# Interface mutations in a nanobody designed against an SDR family oxidoreductase

The target is an SDR family oxidoreductase from a Gemmatimonadota bacterium.

Target sequence: MQGIAGRTILITGASRGLGAALAVAFGRAGARVAICARDGQALDAVAEAVVETGAVCYTRALDVRDEGKVEAWVRGAEQALGTPAVLVNNASALGPRVAIAEHDVAAWRETLDVNLTGAFLTSRAVLPFMLHRGDGVILNVSSGAAAPPRVEWGAYAVSKHALEGLSLNLAAELAGTGVRVNIVDPGAMRTEMRAAAYPTEDPAGVKLAAEVTGVFLWLAGDEAREVTGQRFRADEWAERRSSP

Starting nanobody, numbered sequentially: QVQLQESGGGLVQAGGSLRLSCAASGGTFSRSNMGWFRQAPGKEREFVAASLPSGGRTYYADSVRGRFTISRDNAKNTVYLEMNSLKPEDTAVYYCAADPPDDGVYGFLPEEVFWGQGTQVTVSS

A model of the two together, with the target as the first chain:
Amino acid sequence: MQGIAGRTILITGASRGLGAALAVAFGRAGARVAICARDGQALDAVAEAVVETGAVCYTRALDVRDEGKVEAWVRGAEQALGTPAVLVNNASALGPRVAIAEHDVAAWRETLDVNLTGAFLTSRAVLPFMLHRGDGVILNVSSGAAAPPRVEWGAYAVSKHALEGLSLNLAAELAGTGVRVNIVDPGAMRTEMRAAAYPTEDPAGVKLAAEVTGVFLWLAGDEAREVTGQRFRADEWAERRSSP
Amino acid sequence: QVQLQESGGGLVQAGGSLRLSCAASGGTFSRSNMGWFRQAPGKEREFVAASLPSGGRTYYADSVRGRFTISRDNAKNTVYLEMNSLKPEDTAVYYCAADPPDDGVYGFLPEEVFWGQGTQVTVSS
């Protein structure tokens, strides 16, 4: 994918699932990869997988709700790897699968803080670098739970809807700057989060996280340099690309 | 100032084996990321193998996994590459690489890496 090699890619929630698969996919494309997640051991394992692609990887164990640690991570990634070119906001908490009327208040706040405020904090931290360069892209990972409305998705569904609103408003504010913001719904993936959400589902019928990385690489690359303020479903994007 | 000296290159027939050595001086070898890269004529330098200082962890490019083994001897400040089942495609100049530790950084940054002079490996059909 042209336009990725040598560029610095920041990924949150990268210790497992889609985030881990994205870190490896960007490494294979020649990027320099900066990752964060709460689980430092799992994060180190992903960094090792990135090194096996021949890429360099910068890691920090952190919670995206921690403003100071997010700022330090972004600054450290810039110092170690170079100017941030791509931010993937993938860190997410599922929270309780309950009716909103029965939702625990602390769990509600936590889910919104991780899924929405965390993406705001990381975006706020990278934007000065991207704006100075006149180039960059923020990819916000949403969910099918954001729309249409779903019963007993609690704060998770609300948080993803809010993240899409943040994405669209930020894209509008960044018009003409060379910095882009897009939304990706990766769809159903064989991940620990999905297994927790649907415990009776047969995982063999669900895509691997590595199978849904292509749209992220495309959005980060030169072919998508005019693409901003848009929402993508990974499966629909893949079908269009397989039909030349 | 880190200095790296490779040795052990040469001509070998396909299916054969070679052992490369890289002696390091002027730095903190035991705490450095050590690795091997290679460059075939007309191609970019590519990653082959890495030995990280902590835990003795090693990493390999897919093209050499199962055939090559990286190891290090901290007492001799030397990193080795054992190359088995060699193929003509392995023909290249092999470079030793050292990257002193930086907190949270895994792998090698080309602009910060100390390189050896290289040693030629030629695998004939």
């Amino acid at each position: 994918m042209q336009g990725i090699a040598g560029r610095t890619i920041l990924i949150t929630g990268a210790s497992r699932g889609l985030g881990a698969a994205l870190a490896v996919a960007f490494g294979r494309a020649g990027a320099r990869v900066a990752i964060c997640a709460r689980d430092g051991q799992a994060l180190d394992a992903v960094a090792e997988a990135v090194v096996e692609t021949g890429a360099v990887c910068y890691t920090r164990a952190l919670d995206v709700r921690d403003e100071g640690k997010v700022e330090a991570w972004v600054r450290g990634a810039e110092q170690a790897l170079g100017t941030p070119a791509v931010l993937v906001n993938n860190a997410s908490a599922l929270g309780p699968r309950v009716a909103i009327a029965e939702h625990d208040v602390a769990a509600w706040r936590e889910t919104l803080d991780v899924n929405l405020t965390g993406a705001f904090l990381t975006s706020r931290a990278v934007l000065p670098f991207m704006l100075h360069r006149g180039d960059g892209v923020i990819l916000n990972v949403s969910s099918g739970a954001a729309a249409p409305p779903r019963v007993e998705w609690g704060a998770y569904a609300v948080s993803k809807h809010a993240l899409e609103g943040l994405s669209l408003n930020l894209a509008a504010e960044l018009a003409g700057t060379g910095v882009r913001v897009n939304i990706v719904d990766p769809g159903a993936m064989r991940t620990e989060m999905r297994a927790a959400a649907y415990p009776t589902e047969d995982p063999a019928g669900v895509k691997l996280a590595a199978e849904v990385t292509g749209v992220f690489l495309w959005l980060a690359g030169d072919e998508a340099r005019e693409v901003t303020g848009q929402r993508f479903r990974a499966d629909e994007w893949a079908e269009r690309r397989s039909s030349p | 100032q880190v200095q790296l000296q490779e040795s052990g290159g040469g001509l070998v027939q396909a299916g054969g084996s070679l052992r490369l050595s890289c002696a390091a001086s002027g730095g903190t070898f035991s705490r450095s990321n050590m690795g091997w890269f290679r460059q075939a004529p007309g191609k970019e330098r590519e990653f082959v193998a890495a030995s990280l200082p902590s835990g003795g962890r090693t990493y390999y490019a897919d093209s050499v996994r199962g055939r090559f083994t990286i190891s290090r001897d901290n007492a001799k400040n030397t990193v080795y590459l054992e190359m088995n089942s060699l193929k003509p495609e392995d023909t290249a100049v092999y470079y030793c690489a050292a990257d002193p530790p930086d907190d949270g950084v895994y792998g090698f940054l080309p602009e910060e890496v100390f390189w050896g002079q290289g040693t030629q490996v030629t695998v004939s059909s």

All structures and outcomes described here are computed predictions, untested by experiment.

## 1. Tyr59→Gln and Tyr106→Ile

Binder Tyr59, in CDR2, hydrogen-bonds to target Glu48 and rests against Glu48, Val51 and Glu52. Binder Tyr106, in CDR3, lies against target Asp44, Ala47, Glu48 and Thr59, hydrogen-bonds to Asp44 and pairs backbones with Cys57. Relative to the starting design, predicted binding deteriorates sharply. The candidate has no reliable pose, possibly because both rings covering the target helix are gone.

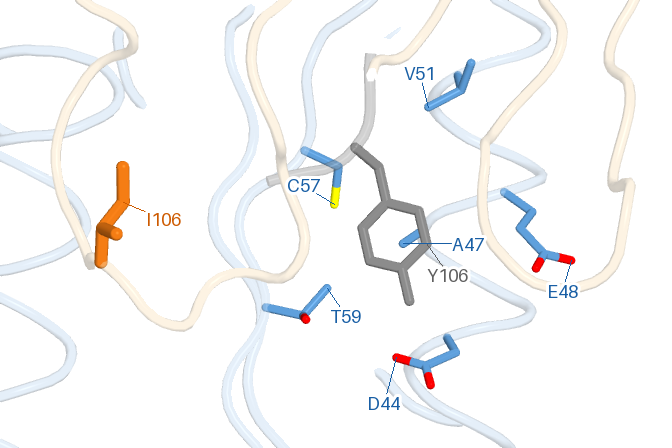
Tyr106→Ile overlaid on the earlier pose, with the old side chain gray, the new orange, and target residues including Asp44 and Glu48 blue. Dashes in these pictures mark polar contacts in a single prediction; the description keeps to bonds found in a majority of the models.

## 2. Tyr106→Arg and Glu111→Asp

In CDR3, Tyr106 spans the target's helix and strand, while Glu111 forms a salt bridge with target Arg32. This candidate is predicted to perform far worse than the starting design. Its placement is uncertain. Flexible arginine may substitute poorly for a flat ring, although the mutations are not separated here.

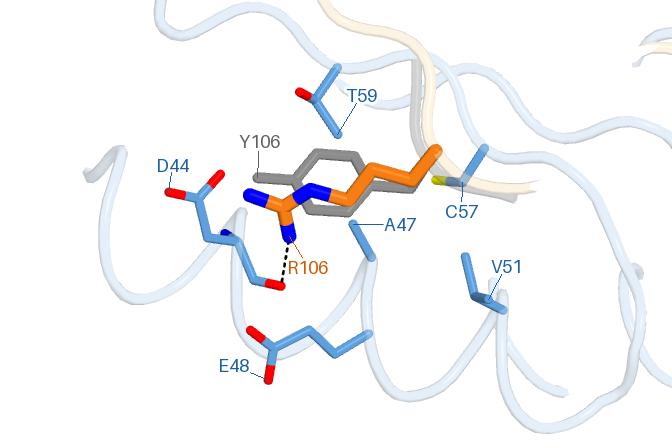
Tyr106→Arg with target Asp44, Ala47 and Glu48.

## 3. Arg57→Tyr and Pro110→Ile

Binder Arg57, in CDR2, forms a salt bridge with target Glu48, and Pro110, in CDR3, grazes target Arg32. Changing both impairs modelled binding. No dependable pose emerges, so the lost charge pair is only a plausible cause.

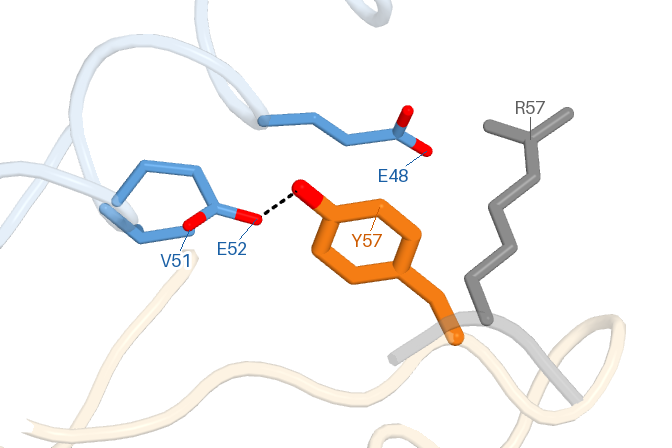
Arg57→Tyr with target Glu48, Val51 and Glu52.

## 4. Arg57→Ser and Tyr106→Ile

Both original binder residues touch target Glu48, Arg57 pairing with its charge and Tyr106 lying alongside it. With these mutations, predicted affinity falls. The candidate cannot be placed with confidence, perhaps because a salt bridge and an aromatic surface are removed together.

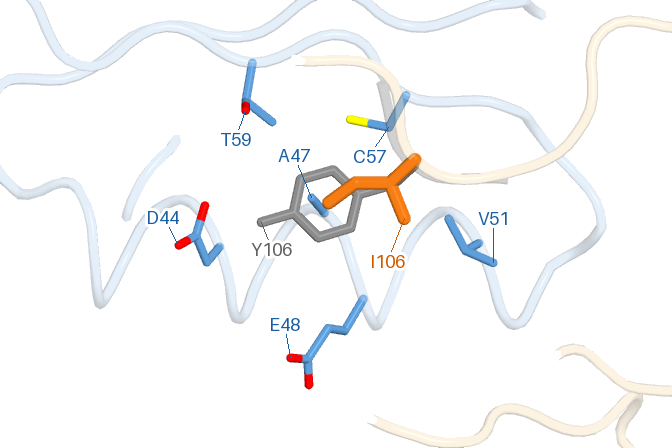
Tyr106→Ile with target Asp44, Glu48 and Val51.

## 5. Tyr59→Trp and Tyr106→Val

Binder Tyr59 and Tyr106 hydrogen-bond to target Glu48 and Asp44, respectively. Compared with the starting design, computed binding deteriorates greatly. The new contacts are unresolved, but neither replacement offers a hydroxyl to those carboxylates, which may contribute.

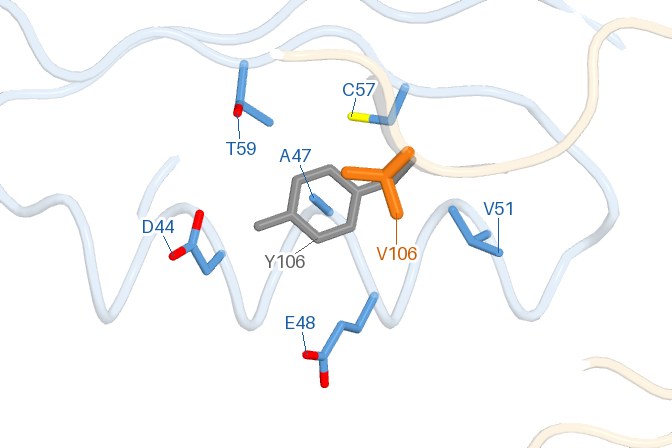
Tyr106→Val with target Asp44, Ala47 and Val51.

## 6. Gly104→Glu and Leu109→Phe

In CDR3, Gly104 shares a backbone hydrogen bond with target Thr59, and Leu109 sits against target Arg32 and Val56. The candidate is expected to perform much worse than the starting design. No trustworthy pose is available. Either larger side chain could crowd the interface.

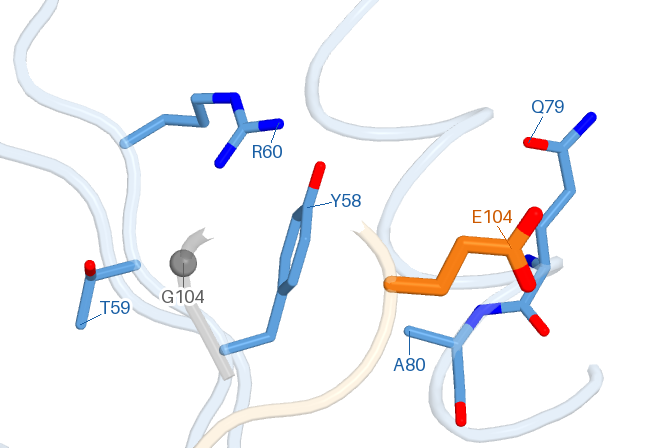
Gly104→Glu overlaid on the earlier pose, with target Tyr58, Thr59 and Arg60.

## 7. Tyr106→His and Leu109→Asn

Binder Tyr106 reaches target Asp44 and its helical neighbours, while binder Leu109 meets target Arg32 and Val56. The predicted consequence is a severe impairment of binding. The binding geometry is uncertain, but both replacements are more polar and may cover these surfaces less well.

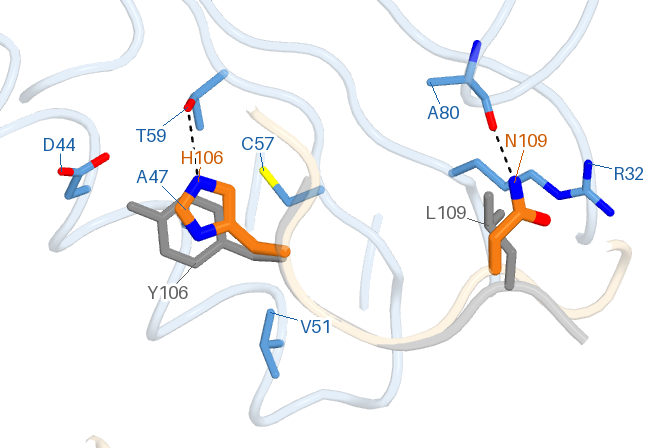
Tyr106→His and Leu109→Asn with target Arg32, Asp44, Ala47 and Ala80.

## 8. Ser54→Pro and Glu111→Asp

Binder Ser54, in CDR2, has no persistent target contact, whereas Glu111 pairs with target Arg32. With these mutations, predicted affinity rises, and both are carried forward.

Asp111 keeps the salt bridge, and Pro54 still lacks a stable contact. Binder Pro110 now settles against target Arg32 as Leu109 leaves it, and binder Arg57 loses its packing against target Glu48. Proline may stiffen CDR2, or the shorter acid may draw CDR3 closer, but neither can be credited alone.

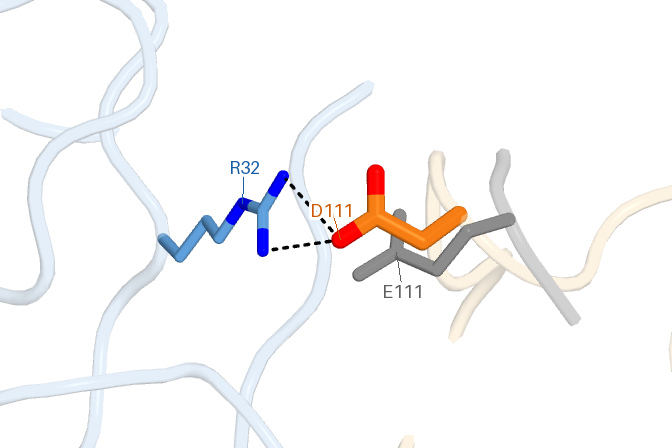
Glu111→Asp with target Arg32.

## 9. Tyr106→Ile

Binder Tyr106 still hydrogen-bonds to target Asp44 and contacts Ala47, Glu48 and Thr59. Relative to the best design so far, predicted binding deteriorates. Ile106 retains the backbone bond to target Cys57, but its side chain meets only Val51. This single mutation suggests that a branched hydrophobic group cannot replace tyrosine's reach and hydroxyl.

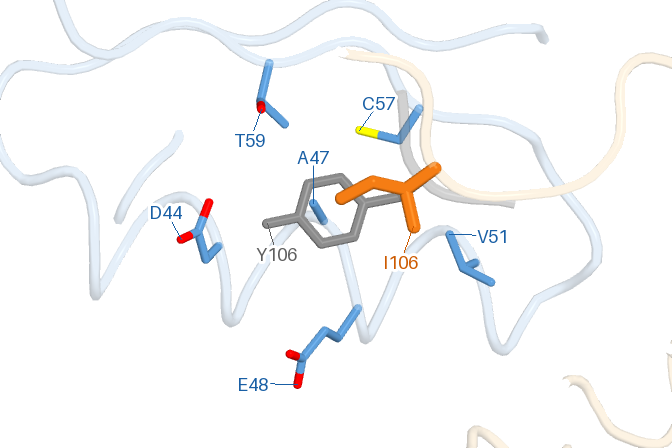
Tyr106→Ile with target Asp44, Val51 and Cys57.

## 10. Tyr106→Val and Pro110→Leu

Binder Tyr106 covers the patch around target Ala47, and binder Pro110 rests on target Arg32. This candidate is predicted to fare far worse than the best design so far. Val106 touches only target Val51 and the Cys57 backbone, while Leu110 makes no lasting contact. Packing lost at both sites probably contributes.

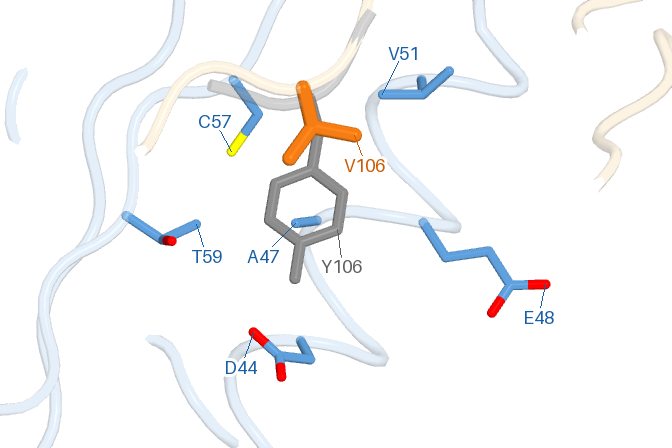
Tyr106→Val with target Ala47, Val51 and Cys57.

## 11. Gly55→Arg and Gly104→Asn

Binder Gly55, in CDR2, has no consistent target contact, and binder Gly104 pairs backbones with target Thr59. The change enhances modelled binding, and both mutations are kept.

Asn104 preserves that pairing, adds a hydrogen bond to the Thr59 backbone and lies against target Tyr58. Arg55 finds no regular partner, and binder Asp103 loses its salt bridge with target Arg60. The contacts point to Asn104, although an indirect contribution from Arg55 remains possible.

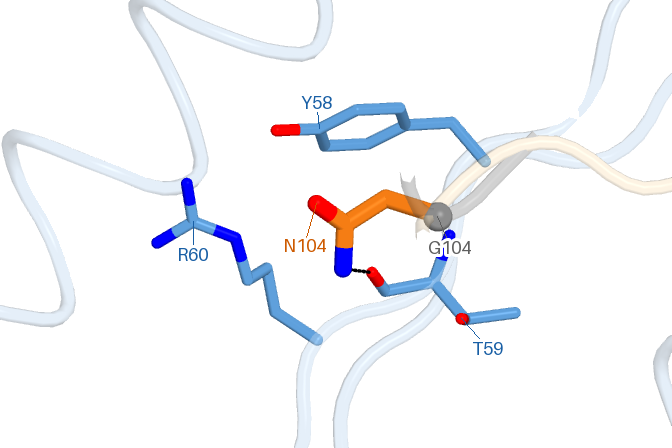
Gly104→Asn with target Tyr58, Thr59 and Arg60.

## 12. Asp103→Pro

Binder Asp103, in CDR3, now has no stable target contact. With proline here, predicted affinity stays about where it was, and Asp103 is retained. Pro103 is likewise unengaged, suggesting that this side chain matters little in the present background.

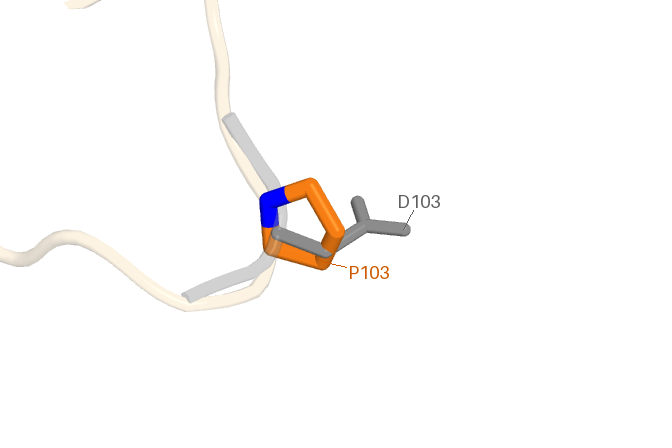
Asp103→Pro, with no target residue near enough to draw.

## 13. Asn104→Gly and Tyr106→His

Binder Asn104 engages target Tyr58 and Thr59, while binder Tyr106 extends to target Asp44 and Glu48. Against the best design so far, computed binding deteriorates steeply.

Gly104 keeps only its backbone bond. His106 contacts target Ala47, Cys57 and Thr59, hydrogen-bonding to the latter two, but misses Asp44 and Glu48. Binder Asp103 and Val105 regain target Arg60 and Tyr58, respectively, apparently without compensating for the combined losses.

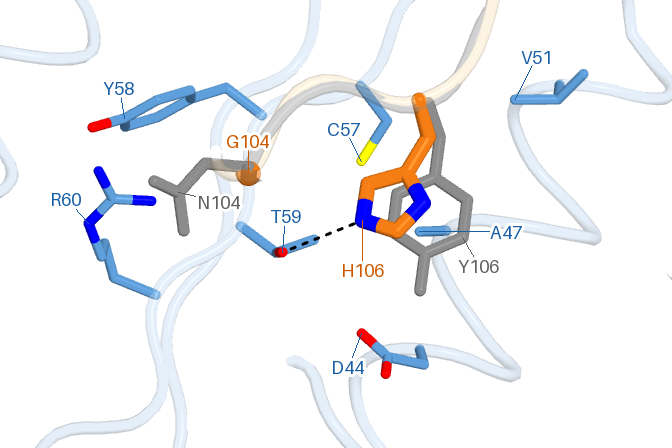
Tyr106→His and Asn104→Gly with target Asp44, Ala47, Tyr58 and Thr59.

## 14. Tyr106→Ile and Leu109→Ile

Binder Tyr106 bridges the target's helix and strand, and binder Leu109 touches target Val56. The candidate is expected to perform worse than the best design so far. Ile106 again has only target Val51 and the Cys57 backbone, Ile109 merely brushes target Val56 and Ala80, and binder framework residue Phe47 loses Val51. Looser packing is the likely cause.

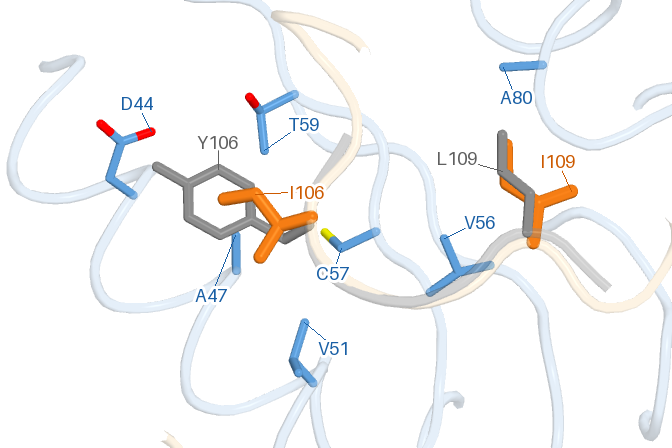
Tyr106→Ile and Leu109→Ile with target Val51, Val56, Cys57 and Ala80.

## 15. Leu109→Arg

Binder Leu109 lies against target Val56, in a loop. Replacing it enhances predicted binding, and the mutation is kept. Arg109 rests instead on target Ala80, in a helix. Its greater length may suit that surface, but no salt bridge appears, and the contacts explain the gain only partly.

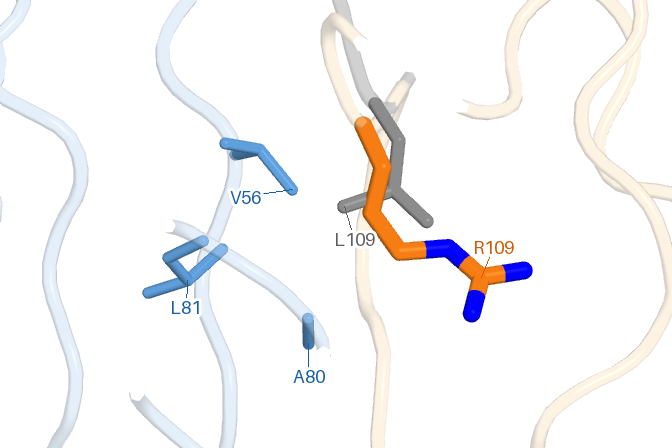
Leu109→Arg with target Val56, Ala80 and Leu81.

## The resulting design and the target's preferences

Candidate 15 is the best overall and is predicted to bind far better than the starting design. It carries Ser54→Pro, Gly55→Arg, Gly104→Asn, Leu109→Arg and Glu111→Asp.

Final sequence: QVQLQESGGGLVQAGGSLRLSCAASGGTFSRSNMGWFRQAPGKEREFVAASLPPRGRTYYADSVRGRFTISRDNAKNTVYLEMNSLKPEDTAVYYCAADPPDDNVYGFRPDEVFWGQGTQVTVSS

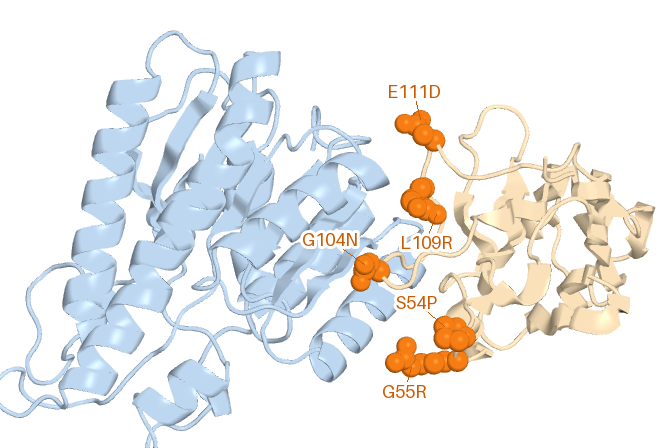
The final complex, with the target pale blue, the binder pale orange and side chains that differ from the start as orange spheres.

The predictions favor a CDR3 whose backbone pairs with target Cys57 and Thr59 while Tyr106 covers the neighbouring helix and hydrogen-bonds to Asp44. Along that acidic helix, binder Arg57 and Tyr59 engage target Glu48, binder Arg65 pairs with target Glu52, and the binder's hydrophobic Phe47 and Leu52 cover target Val51. Support for keeping Arg57 and Tyr59 comes from their contacts and from paired mutations only.

The predictions also favor a long arginine at binder position 109 against target Ala80, a compact polar asparagine at 104 beside target Tyr58, and proline at 110 against target Arg32. Binder Pro54 with Asp111, and Arg55 with Asn104, are supported only as pairs, and the Asp111 salt bridge is not among the final contacts. Position 103 tolerates proline.

The clearest change to avoid is replacing binder Tyr106: isoleucine alone weakens predicted binding, and every candidate with valine, histidine or arginine there also scores worse. Branched aliphatic residues at 110, and Glu104 with Phe109, are disfavored in the combinations tried.